Scientist: The target is holo-[acyl-carrier-protein] synthase from Bacillales: MIYGIGTDLVELKRFQSIDLQRFALRICTKEEIERLPHHPTRFLESLAGRFAAKEAFSKACGTGIGAKLGWLDIEILPNQDGKPVLQIAKQAKMRLFPGKEVHAHVSITHTESYAMAMVVLEEIHNHS

The starting nanobody is: EVQLVESGGGLVQAGGSLRLSCVASGINVETNFLAWYRQPPGNERDWVATIFLGKTHYADSVKGRFTVSRDNAKNTLYLQMNSLEPEDTATYYCWDLQHKIWGQGTLVTVSS

Predicted structure:
Amino acid sequence: MIYGIGTDLVELKRFQSIDLQRFALRICTKEEIERLPHHPTRFLESLAGRFAAKEAFSKACGTGIGAKLGWLDIEILPNQDGKPVLQIAKQAKMRLFPGKEVHAHVSITHTESYAMAMVVLEEIHNHS
Amino acid sequence: EVQLVESGGGLVQAGGSLRLSCVASGINVETNFLAWYRQPPGNERDWVATIFLGKTHYADSVKGRFTVSRDNAKNTLYLQMNSLEPEDTATYYCWDLQHKIWGQGTLVTVSS
Repeated sequence: MIYGIGTDLVELKRFQSIDLQRFALRICTKEEIERLPHHPTRFLESLAGRFAAKEAFSKACGTGIGAKLGWLDIEILPNQDGKPVLQIAKQAKMRLFPGKEVHAHVSITHTESYAMAMVVLEEIHNHS
Repeated sequence: EVQLVESGGGLVQAGGSLRLSCVASGINVETNFLAWYRQPPGNERDWVATIFLGKTHYADSVKGRFTVSRDNAKNTLYLQMNSLEPEDTATYYCWDLQHKIWGQGTLVTVSS
């Protein structure tokens, strides 16, 4: 059963006037930082895509980023095939989905000027 | 206003060393994503190296020979180039990702 859907669209030029180090440290886990591309073009696209995905997740939950859900509660890392996989910190999962099993699915795309992400939350009902 | 000024280019014999400087104004070399690029004569600009969050990365062609460093007090980025080869001949540019600006470039010529 679909529990929620969220999308976010981010303009890459938004990052021109910010402290990029502070931004990356604020929104990315240590593991995510280690996985950021080192080529300048790919770095910005990856960082923007990750930001959009975390925003999309927060919208899918209906909470936004705030008291129940922080940036670092969400971790997006590639699987063996390079597909982004979204993981939620255990404590945040308990705050957001008490007594429920919810799985997040994410897709990220970008152009030269934009990054976009979509998150679908799936509630799992076990009947046995 | 944001500016990057490269210096330290010149003529050097193969096997020699040279250190390039990039003095920044209006940005912070400690916090910004900064890169070195080079443009060989008649060719496109190629990525050379990047520094961000204290971590450095290099193109395969320069790995082990080139080192990026910075002096935060002088707001200056450096490129130490060792074991230079004629193929390293290029105009070298400093690049700031956030503002998408280049310096004017500094010419490095490596003679055989």

Colleague: All structures and binding effects here are computed predictions, not measurements.

Scientist: Numbering sequentially along each chain, imagine arginine in place of the binder's Lys55, which grazes target Glu34. How does affinity compare?

Colleague: Predicted affinity is roughly unchanged, so the starting design remains the baseline. Arginine rests against target Glu34 and hydrogen-bonds to its backbone and that of Ile33, with no evident benefit.

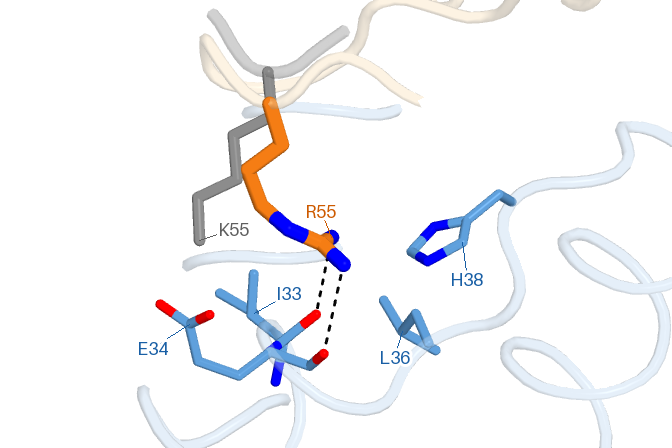
Arginine (orange) in place of Lys55 (gray), with target Ile33, Glu34, Leu36 and His38 (blue). Here and below, any dashes link polar atoms that lie close in one sampled model; the text follows the consensus of the predictions, so the two can differ.

Scientist: Binder Leu97 lies against target Phe43 and Leu44. Would I regret ordering phenylalanine in its place?

Colleague: Probably; predicted binding is far worse. No reliable pose emerges, perhaps because the ring is too bulky for this hydrophobic patch.

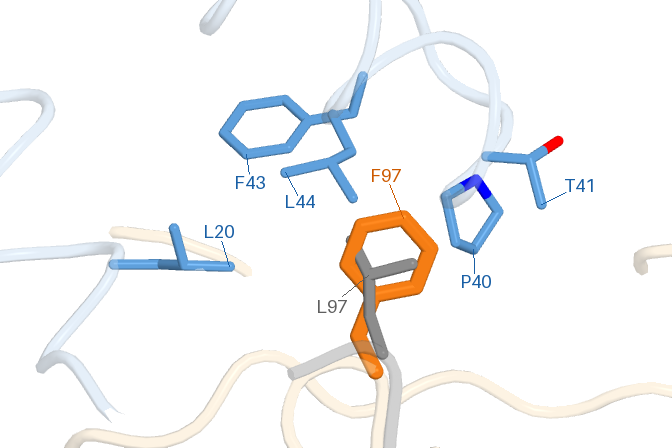
Phenylalanine in place of Leu97, with target Pro40, Phe43 and Leu44.

Scientist: Take serine in place of Phe52, tyrosine in place of Leu53 and glutamine in place of His57. The phenylalanine touches target Leu20, Gln21, Ala24 and Phe43; the leucine, Gln21, Leu25 and Ile33; the histidine, His38. Is affinity intact?

Colleague: No, predicted affinity drops sharply, with no dependable pose. Lost hydrophobic packing is plausible, but this trial cannot single out a mutation.

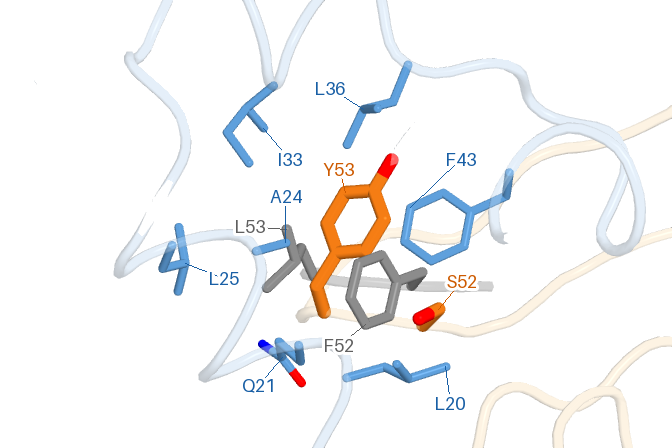
Tyrosine in place of Leu53 and serine in place of Phe52, with target Gln21, Leu25, Ile33 and Phe43.

Scientist: Binder Thr31 touches target Gln21, while binder Trp95 and Lys100 skim target Pro40 and Gln16, respectively. What happens with lysine in place of Thr31, threonine in place of Trp95 and arginine in place of Lys100?

Colleague: Predicted affinity rises greatly, making this the baseline. The pose shifts. Lys31's backbone hydrogen-bonds to target Gln21, and Thr95 and Arg100 meet target Pro40. The arginine also forms a salt bridge with target Glu45 and hydrogen-bonds to the backbones of Pro40, Thr41 and Glu112. Removing the bulky tryptophan may let the binder settle differently, but the credit belongs to the set.

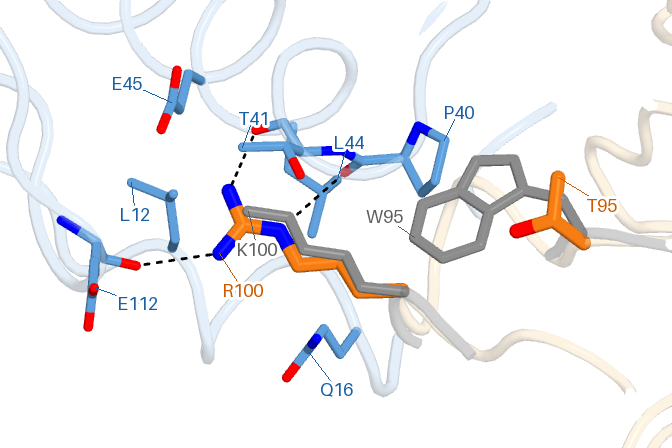
Arginine in place of Lys100 and threonine in place of Trp95, with target Pro40, Thr41, Glu45 and Glu112, the old binder overlaid on the new pose.

Scientist: Binder Gln98 now hydrogen-bonds to the target backbone at Phe15 and Ile18 and touches Gln16 and Leu20. True or false: isoleucine in its place favors binding.

Colleague: False; it is predicted to disfavor binding strongly, and no convincing pose appears. The likely reason is that isoleucine's side chain cannot make those hydrogen bonds.

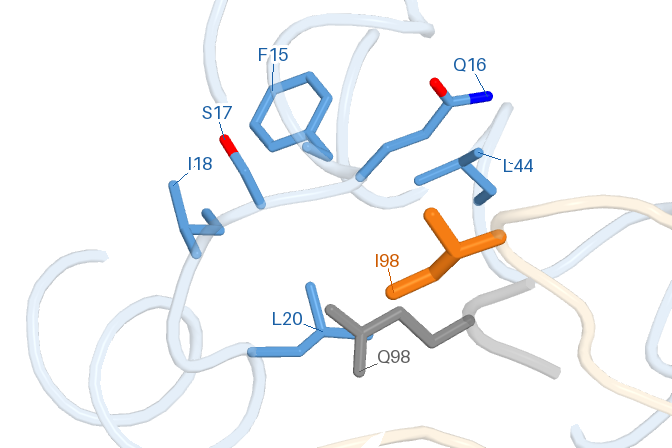
Isoleucine in place of Gln98, with target Phe15, Gln16, Ile18 and Leu20.

Scientist: Consider tyrosine in place of Phe33, arginine in place of Leu53 and lysine in place of Leu97. In order, the originals contact target Leu20, Gln21 and Phe43; Gln21, Leu25 and Ile33; and His38, His39, Pro40 and Phe43. Does this bind less or more avidly?

Colleague: Far less avidly, by prediction, and the pose is uncertain. Putting charges against hydrophobic surfaces is probably costly, though the individual effects are unresolved.

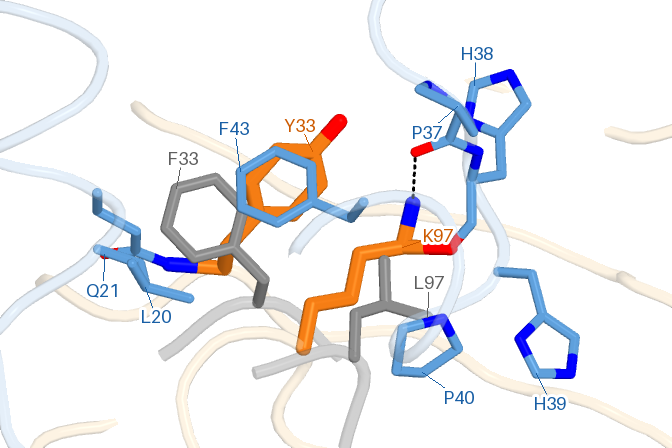
Lysine in place of Leu97 and tyrosine in place of Phe33, with target Leu20, Gln21, Pro40 and Phe43.

Scientist: Imagine only aspartate in place of Asn32, which brushes target Gln21. How does affinity compare?

Colleague: Computed affinity is much lower. Aspartate makes the same faint contact, while binder His99 loses target Gln16 and binder Arg100 loses its bond to target Glu112. Negative charge may be unwelcome here, but the local contacts don't explain so large a drop.

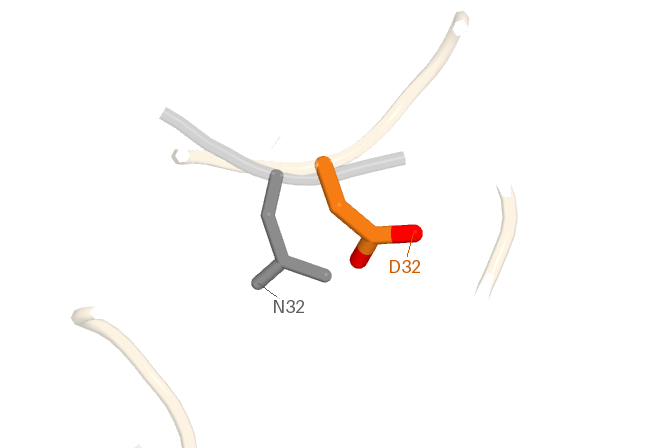
Aspartate in place of Asn32, with no target residue near enough to draw.

Scientist: Would I regret valine in place of Leu97, which nestles against target His38, His39, Pro40 and Phe43?

Colleague: Probably; modelled binding gets worse. The pose shifts, valine meets target Pro40 and Leu44, and binder Tyr37 loses its hydrogen bond to target His38. With phenylalanine also unfavorable, leucine's size and shape seem to matter.

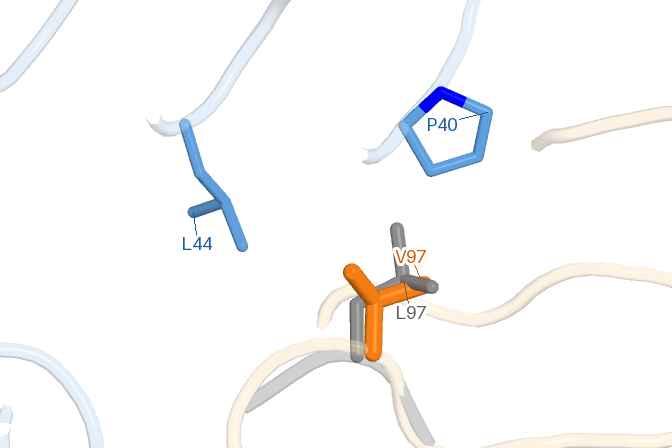
Valine in place of Leu97, with target Pro40 and Leu44, the old binder overlaid on the new pose.

Scientist: Does isoleucine in place of Arg100 leave affinity intact, given arginine's links to target Pro40, Thr41, Glu45 and Glu112?

Colleague: Yes, predicted affinity holds, and the baseline stays. Isoleucine lies against target Pro40, Thr41 and Leu44, while binder Tyr37 and Gln98 gain hydrogen bonds. The salt bridge therefore looks dispensable.

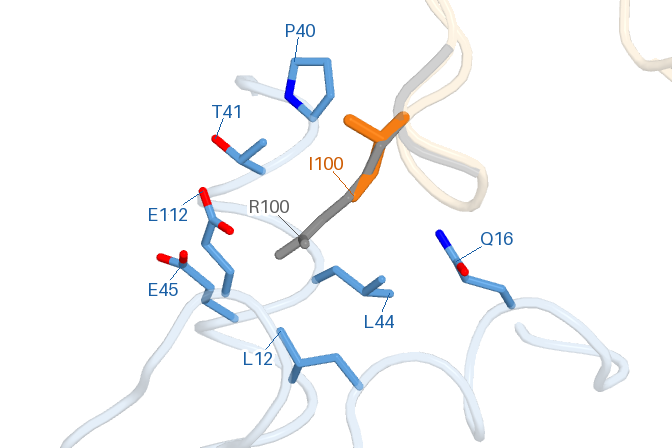
Isoleucine in place of Arg100, with target Pro40, Thr41, Leu44 and Glu45.

Scientist: What does leucine in place of Asn32, at the fringe of target Gln21, do to affinity?

Colleague: It leaves predicted affinity about the same and isn't kept. Leucine hardly reaches that glutamine either, suggesting that aspartate's problem is its charge rather than the loss of asparagine.

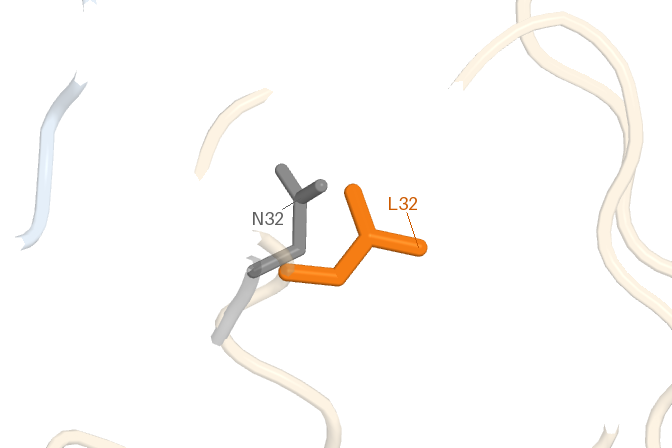
Leucine in place of Asn32, with no target residue near enough to draw.

Scientist: Binder His57 hydrogen-bonds to target Glu34 and leans on His38. True or false: glutamine in its place favors binding.

Colleague: True, as predicted, and this becomes the baseline. Glutamine keeps the contact with target His38, and binder Tyr37 gains packing there plus a hydrogen bond to target His39's backbone. That may outweigh losing both the hydrogen bond and binder Lys55's salt bridge to target Glu34.

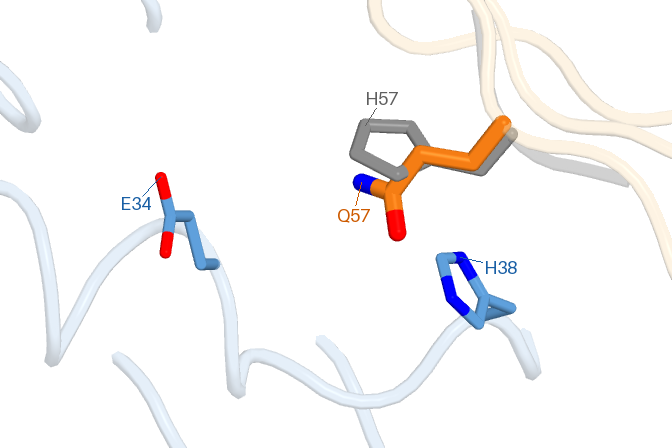
Glutamine in place of His57, with target Glu34 and His38.

Scientist: Binder Gln98 bonds to the target backbone at Phe15, Gln16 and Ile18 and touches Leu20. Is binding weaker or tighter with tyrosine in its place?

Colleague: Far weaker, by prediction, with no trustworthy pose. Tyrosine can hydrogen-bond, but its large ring probably cannot reproduce the amide's geometry.

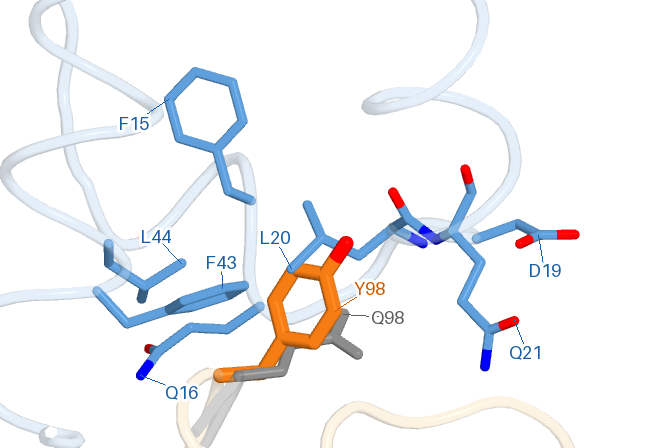
Tyrosine in place of Gln98, overlaid on the earlier pose, with target Phe15, Gln16 and Leu20.

Scientist: Picture methionine in place of Phe52, which now contacts target Gln21 and Ile33. How does affinity compare?

Colleague: Predicted affinity is higher, so this is the new baseline. Methionine only skims target Ile33, Leu36, Pro37, His38 and Phe43. A flexible chain may fit more easily, though such light contacts don't explain the gain.

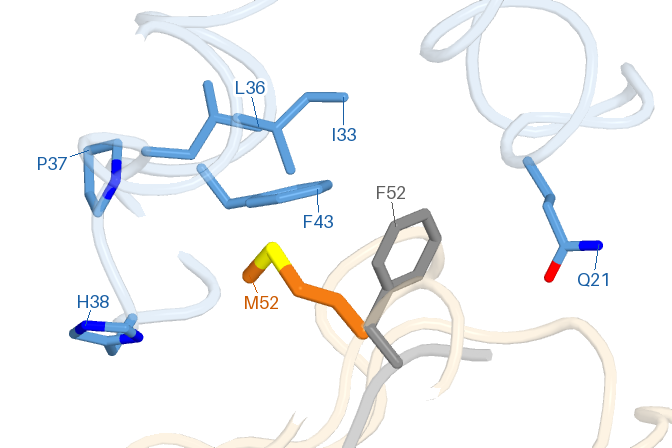
Methionine in place of Phe52, with target Ile33, Leu36, His38 and Phe43.

Scientist: Would I regret leucine in place of Glu30, which scarcely reaches target Gln21?

Colleague: Not really; expected binding is similar, and the baseline stands. Leucine stays just as peripheral, probably why it matters little.

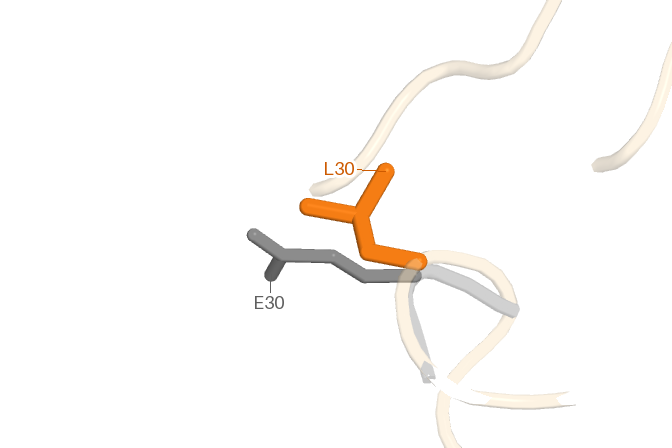
Leucine in place of Glu30, with no target residue near enough to draw.

Scientist: Binder Arg100 now bonds to the target backbone at Pro40 and Thr41 and rests against Pro40 and Leu44. Does glutamine in its place preserve affinity?

Colleague: Yes, computed affinity is intact, though arginine stays. Glutamine retains that packing and the bond to target Pro40, again suggesting that charge is optional here.

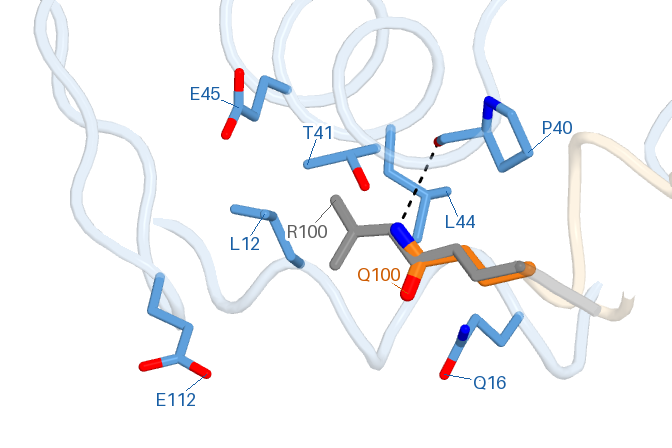
Glutamine in place of Arg100, with target Pro40, Thr41 and Leu44.

Scientist: Binder Thr95 sits against target Pro40. What does isoleucine in its place do?

Colleague: Predicted affinity hardly moves, so threonine remains. Isoleucine covers the same proline, implying that the hydroxyl is unnecessary.

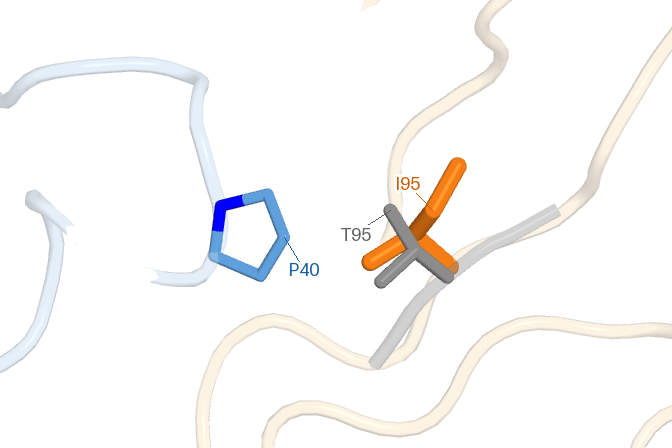
Isoleucine in place of Thr95, with target Pro40.

Scientist: True or false: glycine in place of Phe33, which contacts target Leu20, Gln21 and Phe43, favors binding.

Colleague: False; predicted binding is far worse. Glycine makes no lasting contact, probably leaving that largely hydrophobic patch poorly covered, and binder Gln98 and Arg100 lose some hydrogen bonding.

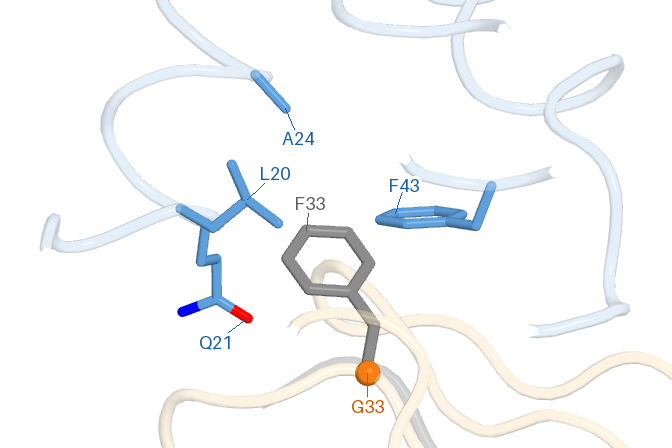
Glycine in place of Phe33, with target Leu20, Gln21, Ala24 and Phe43.

Scientist: Which design is best overall?

Colleague: The one carrying Lys31, Met52, Gln57, Thr95 and Arg100. It has a confidently modelled interface and is predicted to bind far better than the start: EVQLVESGGGLVQAGGSLRLSCVASGINVEKNFLAWYRQPPGNERDWVATIMLGKTQYADSVKGRFTVSRDNAKNTLYLQMNSLEPEDTATYYCTDLQHRIWGQGTLVTVSS

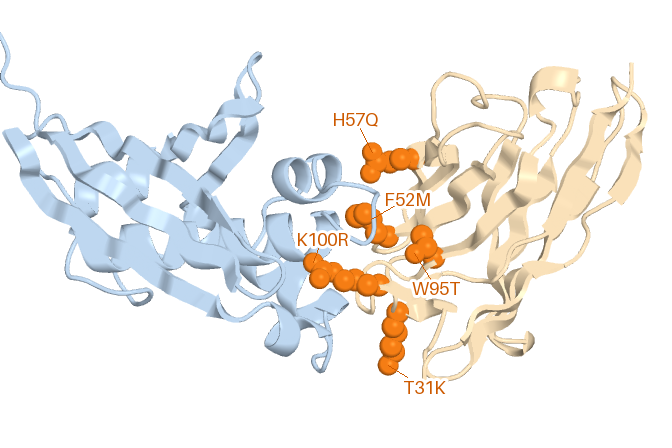
The final complex, with the target pale blue, the binder pale orange and mutated side chains as orange spheres.

Scientist: What does this target want from a binder?

Colleague: The predictions favor hydrophobic packing: binder Phe33 against target Leu20 and Phe43, binder Leu97 against target Pro40 and Phe43, and binder Leu53, never mutated alone, against target Leu25 and Ile33. They also favor neutral hydrogen bonding, from binder Gln98 to the target backbone at Phe15 and Ile18, and from binder Tyr37 and Thr50 to the target's His38 loop.

Elsewhere on the binder, they prefer methionine at 52 and glutamine at 57. Threonine or isoleucine serves at 95, and charged, polar or hydrophobic side chains can cover target Pro40 from 100. They argue against aspartate at 32, stripping the ring from 33, resizing leucine at 97, replacing the amide at 98 and, less certainly, putting charges into the hydrophobic contacts.